Nanobody substitutions against a Corynebacterium helix-turn-helix protein

Target, a helix-turn-helix domain-containing protein: MTTYYMTKDVADIFGIQVSDVAYWCRAGHLKAMPRTSPGQPWRIPKSEVERLAEEGLPPSRRTLERP

Starting nanobody (VHH): DVQLVESGGGLVQAGGSLRLSCAASGFTFSSYLMYWGRQAPGKGREWVSGINKRGGSVAYASSVKGRFTISRDNAKNTLYLQMNNLKPEDTALYYCVKFTLYYDEDSDRYKGDNYWGQGTQVTVSS

Structure prediction before any mutation:
Amino acid sequence: MTTYYMTKDVADIFGIQVSDVAYWCRAGHLKAMPRTSPGQPWRIPKSEVERLAEEGLPPSRRTLERP
Amino acid sequence: DVQLVESGGGLVQAGGSLRLSCAASGFTFSSYLMYWGRQAPGKGREWVSGINKRGGSVAYASSVKGRFTISRDNAKNTLYLQMNNLKPEDTALYYCVKFTLYYDEDSDRYKGDNYWGQGTQVTVSS
């Protein structure tokens, strides 16, 4: 049983851009494993994939909150 | 059988607005995460916006945030996309998409099963 998914894998599952998944990891909208270096890929737990499928993708930052 | 029928597209000038609708049938609409995708001429498919089963959580691609609003009416089996302040780069065929997560035994991984509708054309002139 696969325990962790990479950003590319999550993007493929949900039909979204890898950059959006990476952003959600950086912003804390996905609970990815901590990285030890900036070049390390994000590792996203199976439980977060299940949560996204059940609860929906993370809320986007709305431009209505900008000046 | 699953059917997703998009409507509301058309030709609009930059700065204008359109409201897309997607009529769903053949499945329990309220039980599925739904999203809008689009495909511009000569480009790959791009995720635009998603909404959870109950409509309480929404998400947007950075290119459309603040301009587009996704919503759903589970009583009418309908998904909506309100598009404001349209730009020429929003020109694309817009698709309603039904998402299902499934476990693929061959790869021992979760995979997505996306059902795409027929699409509705949006053309934004300058």

The site comprised the target's N-terminal residues, a helical patch including Ile13, Phe14, Val49 and Ala53, and the loop beginning at Gly56. Numbering is sequential along each chain, without an antibody scheme, and all substitutions were in the nanobody. Structures and binding effects alike were predicted from computer models, not measured.

Step 1 was Phe99Tyr, in CDR3, where the phenylalanine lay against target Ile13 and Phe14. The variant's predicted binding fell below that of the starting design. No reliable pose emerged, perhaps because the added hydroxyl suited this nonpolar patch poorly.

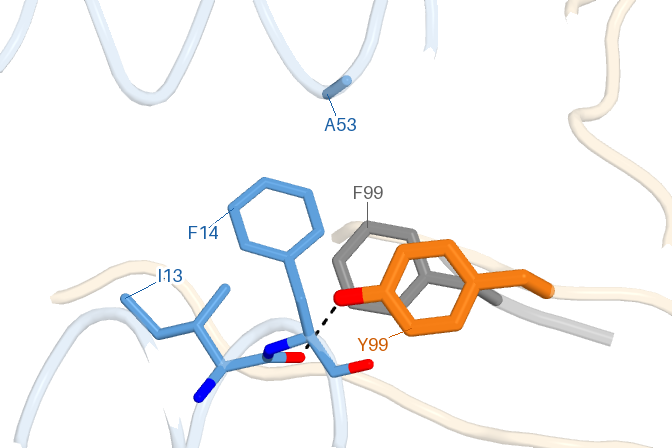
Phe99Tyr near target Ile13, Phe14 and Ala53, with the old side chain gray, the new one orange and target residues blue. These views use one predicted model apiece and draw its polar contacts as dashes; the discussion ignores those that don't recur across predictions.

Step 2 was Arg109Phe. This CDR3 arginine rested on target Thr2 and Tyr5 and formed a salt bridge with Asp9. The predicted effect on binding was a reduction. The complex was uncertain, and a rigid ring may have fitted badly here.

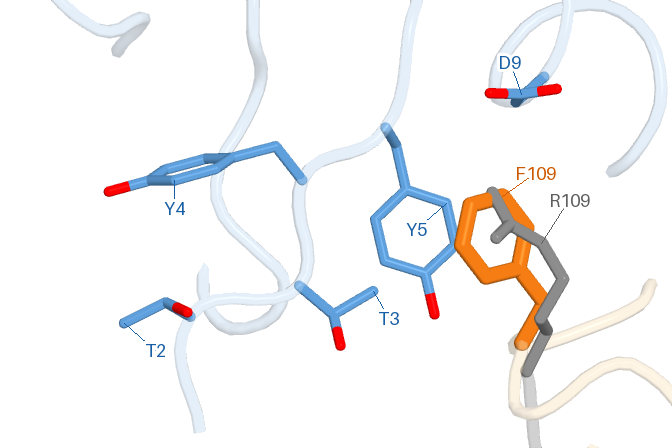
Arg109Phe near target Thr2, Tyr5 and Asp9.

Step 3, Arg109Gly, removed the same side chain altogether. The variant was predicted to bind about as well as the starting design, which was retained. Glycine only grazed target Met1, Thr2 and Tyr5, while nanobody Tyr35 gained contact with target Leu57. The salt bridge thus seemed dispensable, making the ring the likelier problem in step 2.

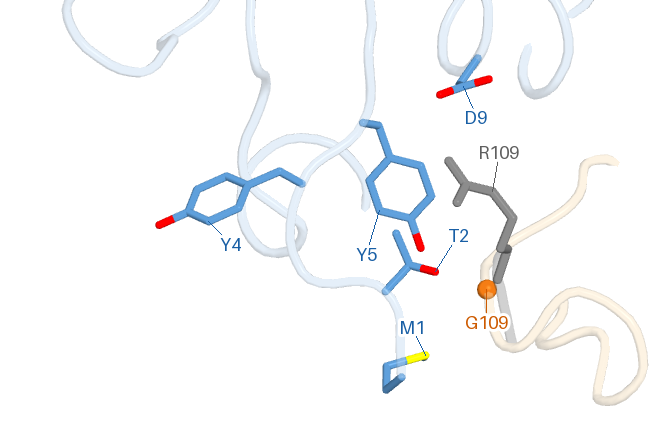
Arg109Gly near target Met1, Thr2, Tyr5 and Asp9.

Step 4 combined Asn52Arg, Leu101Thr and Asn114Thr. Asn52 in CDR2 hydrogen-bonded to the backbone of target Glu55. In CDR3, Leu101 covered target Val49 and Ala53, and Asn114 had no stable contact. Predicted binding fell far short of the best design so far. The variant had no dependable pose, possibly through losing both the hydrogen bond and some nonpolar packing.

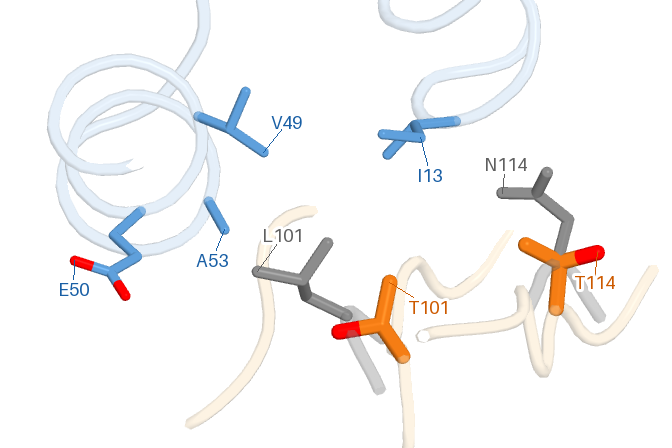
Leu101Thr and Asn114Thr, overlaid on the earlier pose, with target Ile13, Val49 and Ala53.

Step 5 joined Tyr35Arg, at a CDR1 position without lasting contact, to Asn52Arg and Leu101Trp, again replacing the partners of target Glu55, Val49 and Ala53. The computed effect was a large reduction in binding. The model could not place the nanobody with confidence. Three long or bulky side chains may have crowded the interface.

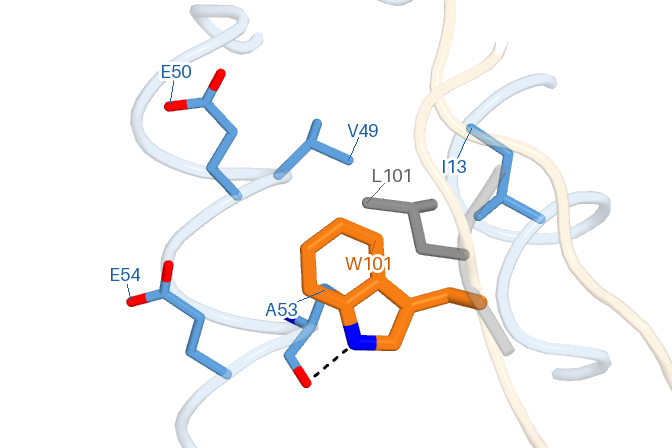
Leu101Trp near target Val49, Glu50 and Ala53.

Step 6 made Lys53Gly and Ala59Val in CDR2 and Gly112Ser in CDR3. Lys53 formed a salt bridge with target Glu54, Ala59 brushed target Leu57 and Pro58, and Gly112 brushed target Ile13. The variant was expected to bind much worse than the best design so far. Its pose was unresolved, and the lost charge pair was only one possible cause.

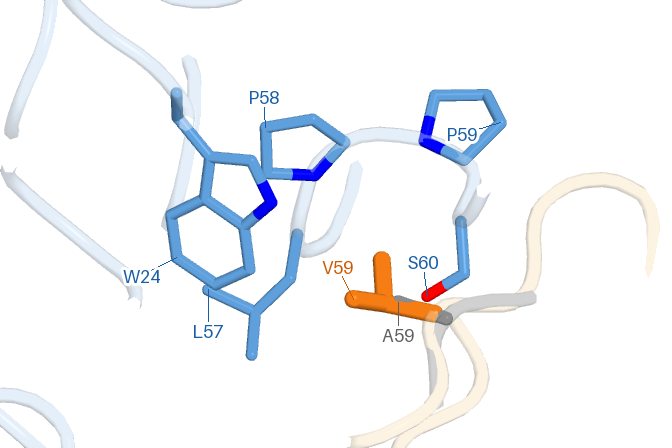
Ala59Val, overlaid on the earlier pose, near target Leu57 and Pro58.

Step 7 was Leu101Tyr alone, replacing the leucine on target Val49 and Ala53. Its modelled binding greatly underperformed the best design so far. No credible pose was found. The patch probably lacked room for a large ring, which could also account for step 5.

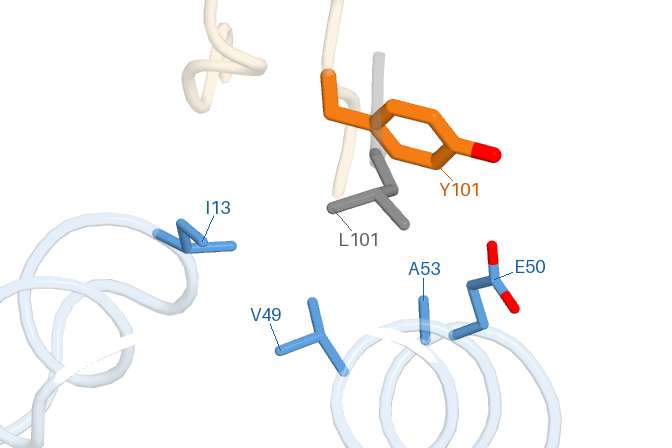
Leu101Tyr, overlaid on the earlier pose, near target Val49 and Ala53.

Step 8 combined Tyr35Ile, Val58Leu and Tyr110Phe. Neither Tyr35 nor CDR2's Val58 touched the target consistently. Tyr110 in CDR3 lay against target Tyr5, Lys46, Val49 and Glu50, hydrogen-bonding to Glu50 and, through its backbone, to Tyr5. The predicted effect was a steep drop in binding. The pose was uncertain, and although phenylalanine could not keep the Glu50 bond, the other substitutions might equally have been responsible.

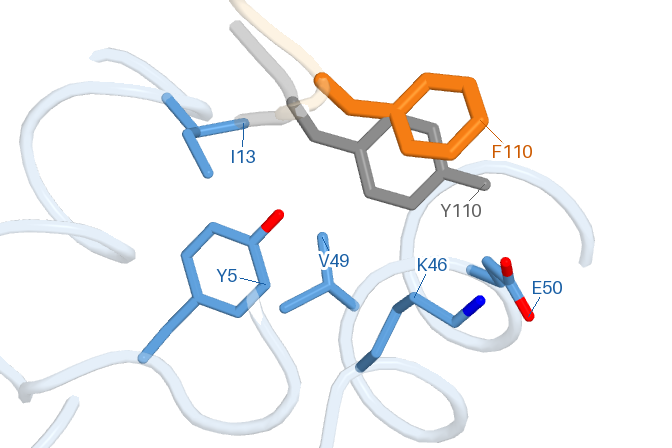
Tyr110Phe, overlaid on the earlier pose, near target Tyr5, Lys46, Val49 and Glu50.

Step 9 made Phe99Met, Tyr103Ala and Arg109Val, all in CDR3. The old residues touched, respectively, target Ile13 and Phe14, Met1, and Thr2, Tyr5 and Asp9. The variant was predicted to bind far worse than the best design so far. It had no settled pose, perhaps because two rings' worth of packing was removed.

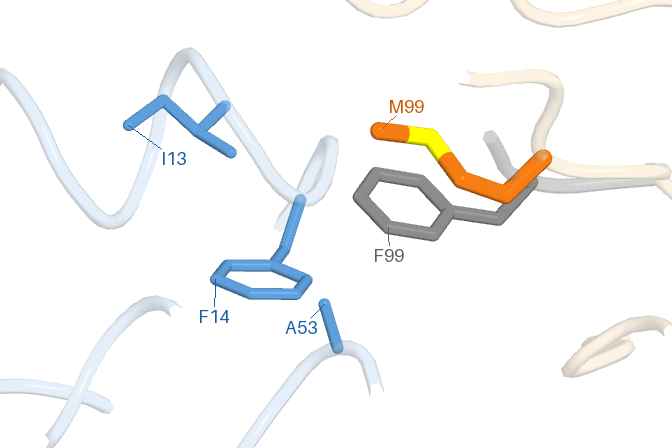
Phe99Met, overlaid on the earlier pose, near target Ile13 and Phe14.

Step 10 combined Leu33Phe, Ser57Gln and Leu101Trp. Leu33 in CDR1 sat on target Gly56, Ser57 in CDR2 skimmed target Glu55, Leu57 and Pro59, and Leu101 covered target Val49 and Ala53. Computed binding lagged far behind the best design so far. No trustworthy pose resulted, consistent again with excess bulk at 101, though that was not isolated here.

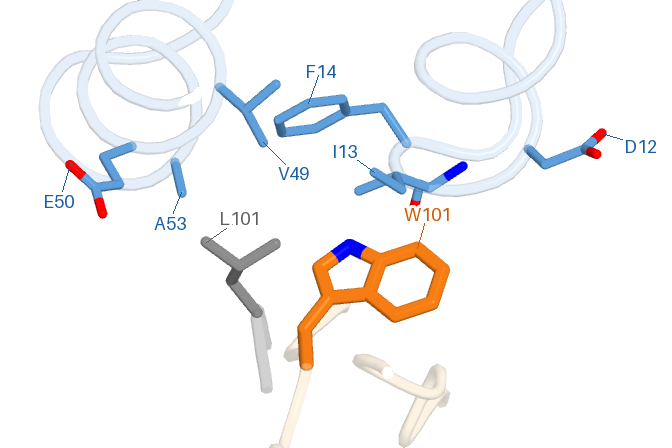
Leu101Trp, overlaid on the earlier pose, near target Ile13, Val49 and Ala53.

Step 11 made Leu33Asn, Phe99Glu and Tyr110Asp, replacing the residues on target Gly56, on Ile13 and Phe14, and on the surface around Val49. The predicted effect was a large loss of binding. The complex was poorly defined. Polar groups probably suited these surfaces badly, and target Glu50 may have repelled the aspartate.

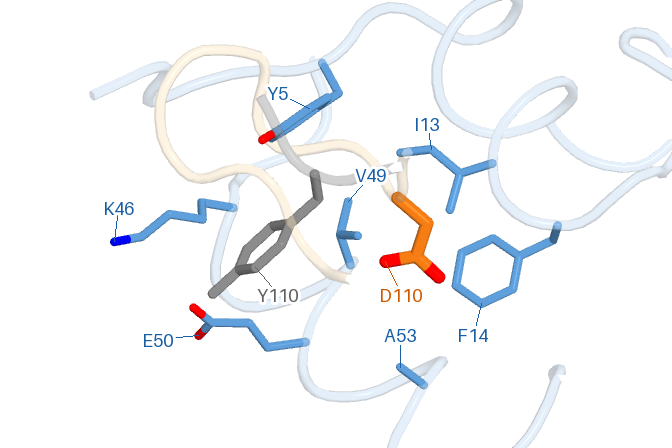
Tyr110Asp, overlaid on the earlier pose, near target Tyr5, Lys46, Val49 and Glu50.

Step 12 combined Leu33Met, Ser57Asn and Tyr103Trp. Leu33 touched target Gly56, Ser57 lightly met the target around Glu55, and Tyr103 touched target Met1. The variant was predicted to bind better and became the best design so far. Met33 reached target Ala53 as well as Gly56, Asn57 hydrogen-bonded to the backbone of target Glu55, and Trp103 lay against target Lys46. Framework Trp47 gained contact with target Gly15, while nanobody Asp108 left target Met1. Broader packing and the new bond plausibly helped, but their shares could not be separated.

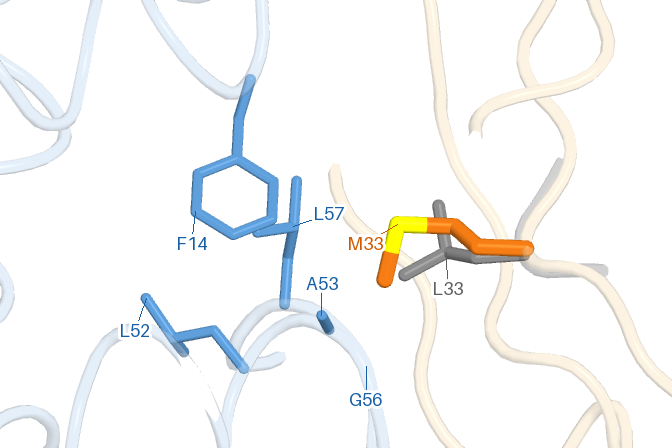
Leu33Met near target Phe14, Ala53 and Gly56.

Step 13 added Ala59Leu, Trp103Val and Arg109Phe to that design. Ala59 now rested on target Leu57, Trp103 on target Lys46, and Arg109 engaged target Tyr5, Asp9 and the Tyr4 backbone. Predicted binding greatly underperformed the best design so far. No firm pose emerged. Arg109Phe had been unfavorable alone, and the other two may have added to the loss.

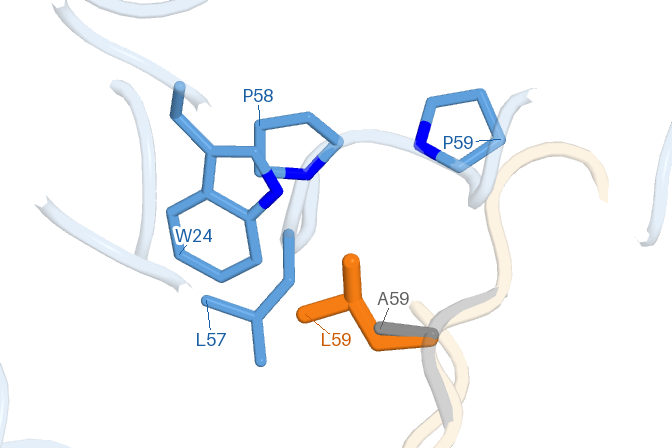
Ala59Leu, overlaid on the earlier pose, near target Trp24, Leu57 and Pro58.

Step 14 made Met33Ala, Val58Asn and Trp103Arg. Met33 covered target Ala53 and Gly56, Val58 grazed target Leu57 through Ser60, and Trp103 met target Lys46. The modelled effect on binding was a reduction. The pose was unreliable. Alanine may have left a gap, and arginine may have been repelled by the lysine.

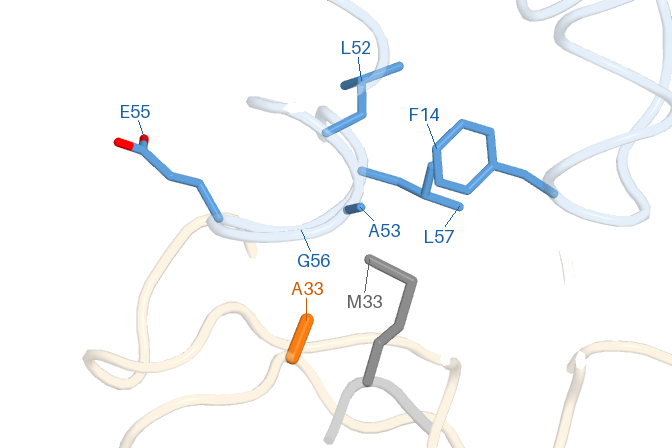
Met33Ala near target Phe14, Ala53 and Gly56.

Step 15 combined Met33Gly, Lys53Ile and Ala59Phe, replacing the partners of target Ala53 and Gly56, Glu54, and Leu57, respectively. The variant was expected to bind worse than the best design so far. It could not be placed reliably, and lost packing, the missing salt bridge or crowding at 59 could each have contributed.

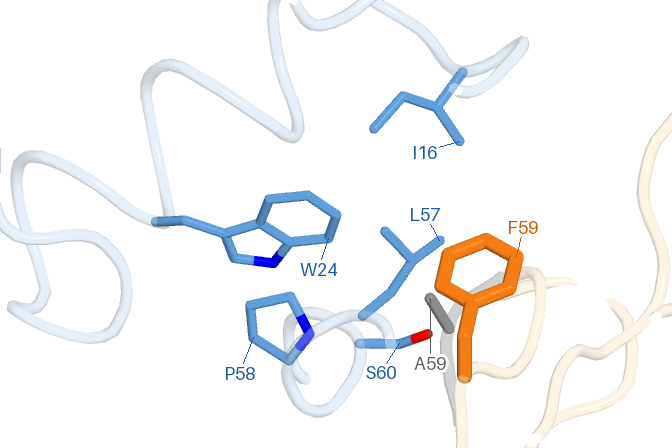
Ala59Phe near target Trp24, Leu57 and Pro58.

Step 16 made Asp108Glu, Tyr110Leu and Gly112Ser in CDR3. Asp108 no longer had a stable contact, Tyr110 still lay on target Tyr5, Lys46, Val49 and Glu50, and Gly112 skimmed target Ile13. Predicted binding outperformed the best design so far, and all three were carried forward. Glu108 only brushed target Met1. Leu110 kept the tyrosine's packing and backbone bond but not its bond to target Glu50, which nanobody Leu101 now touched. Ser112 rested on target Ile13 and hydrogen-bonded to its backbone, a plausible but unisolated source of the gain. In hindsight, Gly112Ser and the missing tyrosine hydroxyl were less likely explanations for steps 6 and 8.

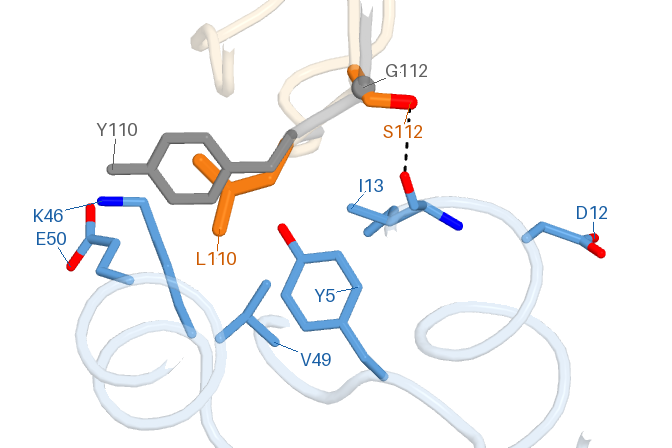
Tyr110Leu and Gly112Ser near target Tyr5, Ile13, Val49 and Glu50.

Step 17 was Gly56Asp in the nanobody's CDR2, where the glycine had no lasting target contact. The predicted effect on binding was an improvement, and the substitution was kept. Aspartate made no stable contact either, but neighboring Asn57 moved its hydrogen bond from the backbone of target Glu55 to that of Leu57. The contacts did not explain the gain, though a change in the loop's shape was possible.

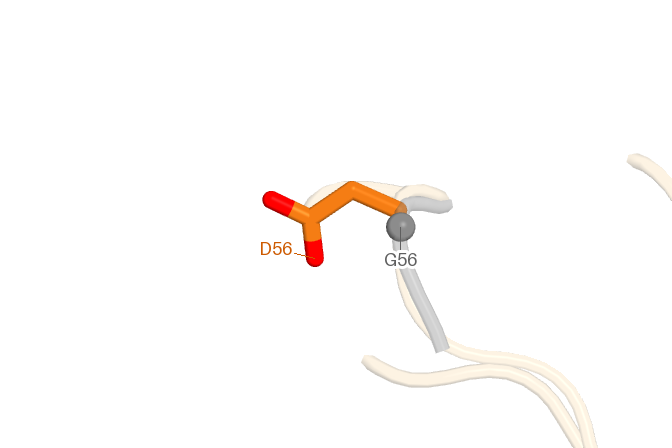
Gly56Asp, with no target residue close enough to be drawn.

The best design overall carried Leu33Met, Gly56Asp, Ser57Asn, Tyr103Trp, Asp108Glu, Tyr110Leu and Gly112Ser. It was predicted to bind far better than the starting nanobody, with moderate confidence in the modelled interface.

Final sequence: DVQLVESGGGLVQAGGSLRLSCAASGFTFSSYMMYWGRQAPGKGREWVSGINKRGDNVAYASSVKGRFTISRDNAKNTLYLQMNNLKPEDTALYYCVKFTLYWDEDSERLKSDNYWGQGTQVTVSS

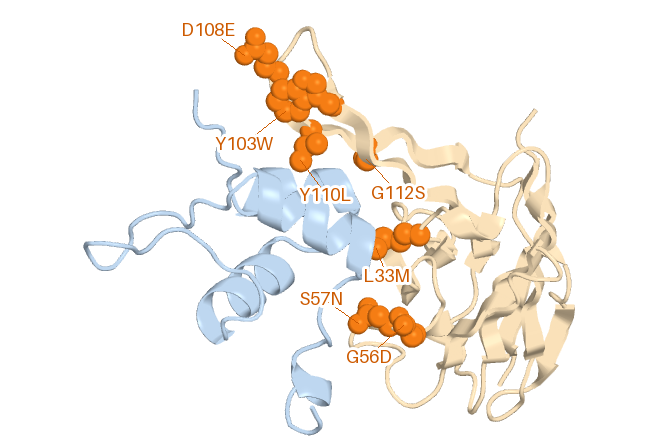
The final complex, with the target pale blue, the nanobody pale orange and side chains that differ from the start as orange spheres.

For this target, the predictions favored a closely fitted nonpolar center: nanobody Phe99 on target Ile13 and Phe14, and Leu101 on target Val49 and Ala53. Tyrosine alone at either position lowered predicted binding, sharply at 101. Around these, the favored design had flexible Met33 across target Phe14, Ala53 and Gly56, aromatic Trp103 on target Lys46, nonpolar Leu110 between target Tyr5 and Val49, and framework Trp47 on target Ile16 and Leu57. Small polar side chains at 52, 57 and 112 bonded to the target backbone, and Lys53 paired with target Glu54. Support for these surrounding choices came only from modelled contacts and combined substitutions, whereas Asp56 helped on its own.

The predictions argued against large rings at 101 and phenylalanine at 109, where the salt bridge itself appeared optional. More tentatively, they disfavored acidic residues at 99 or 110, shrinking 33 or 103, enlarging 59, and replacing Asn52 or Lys53.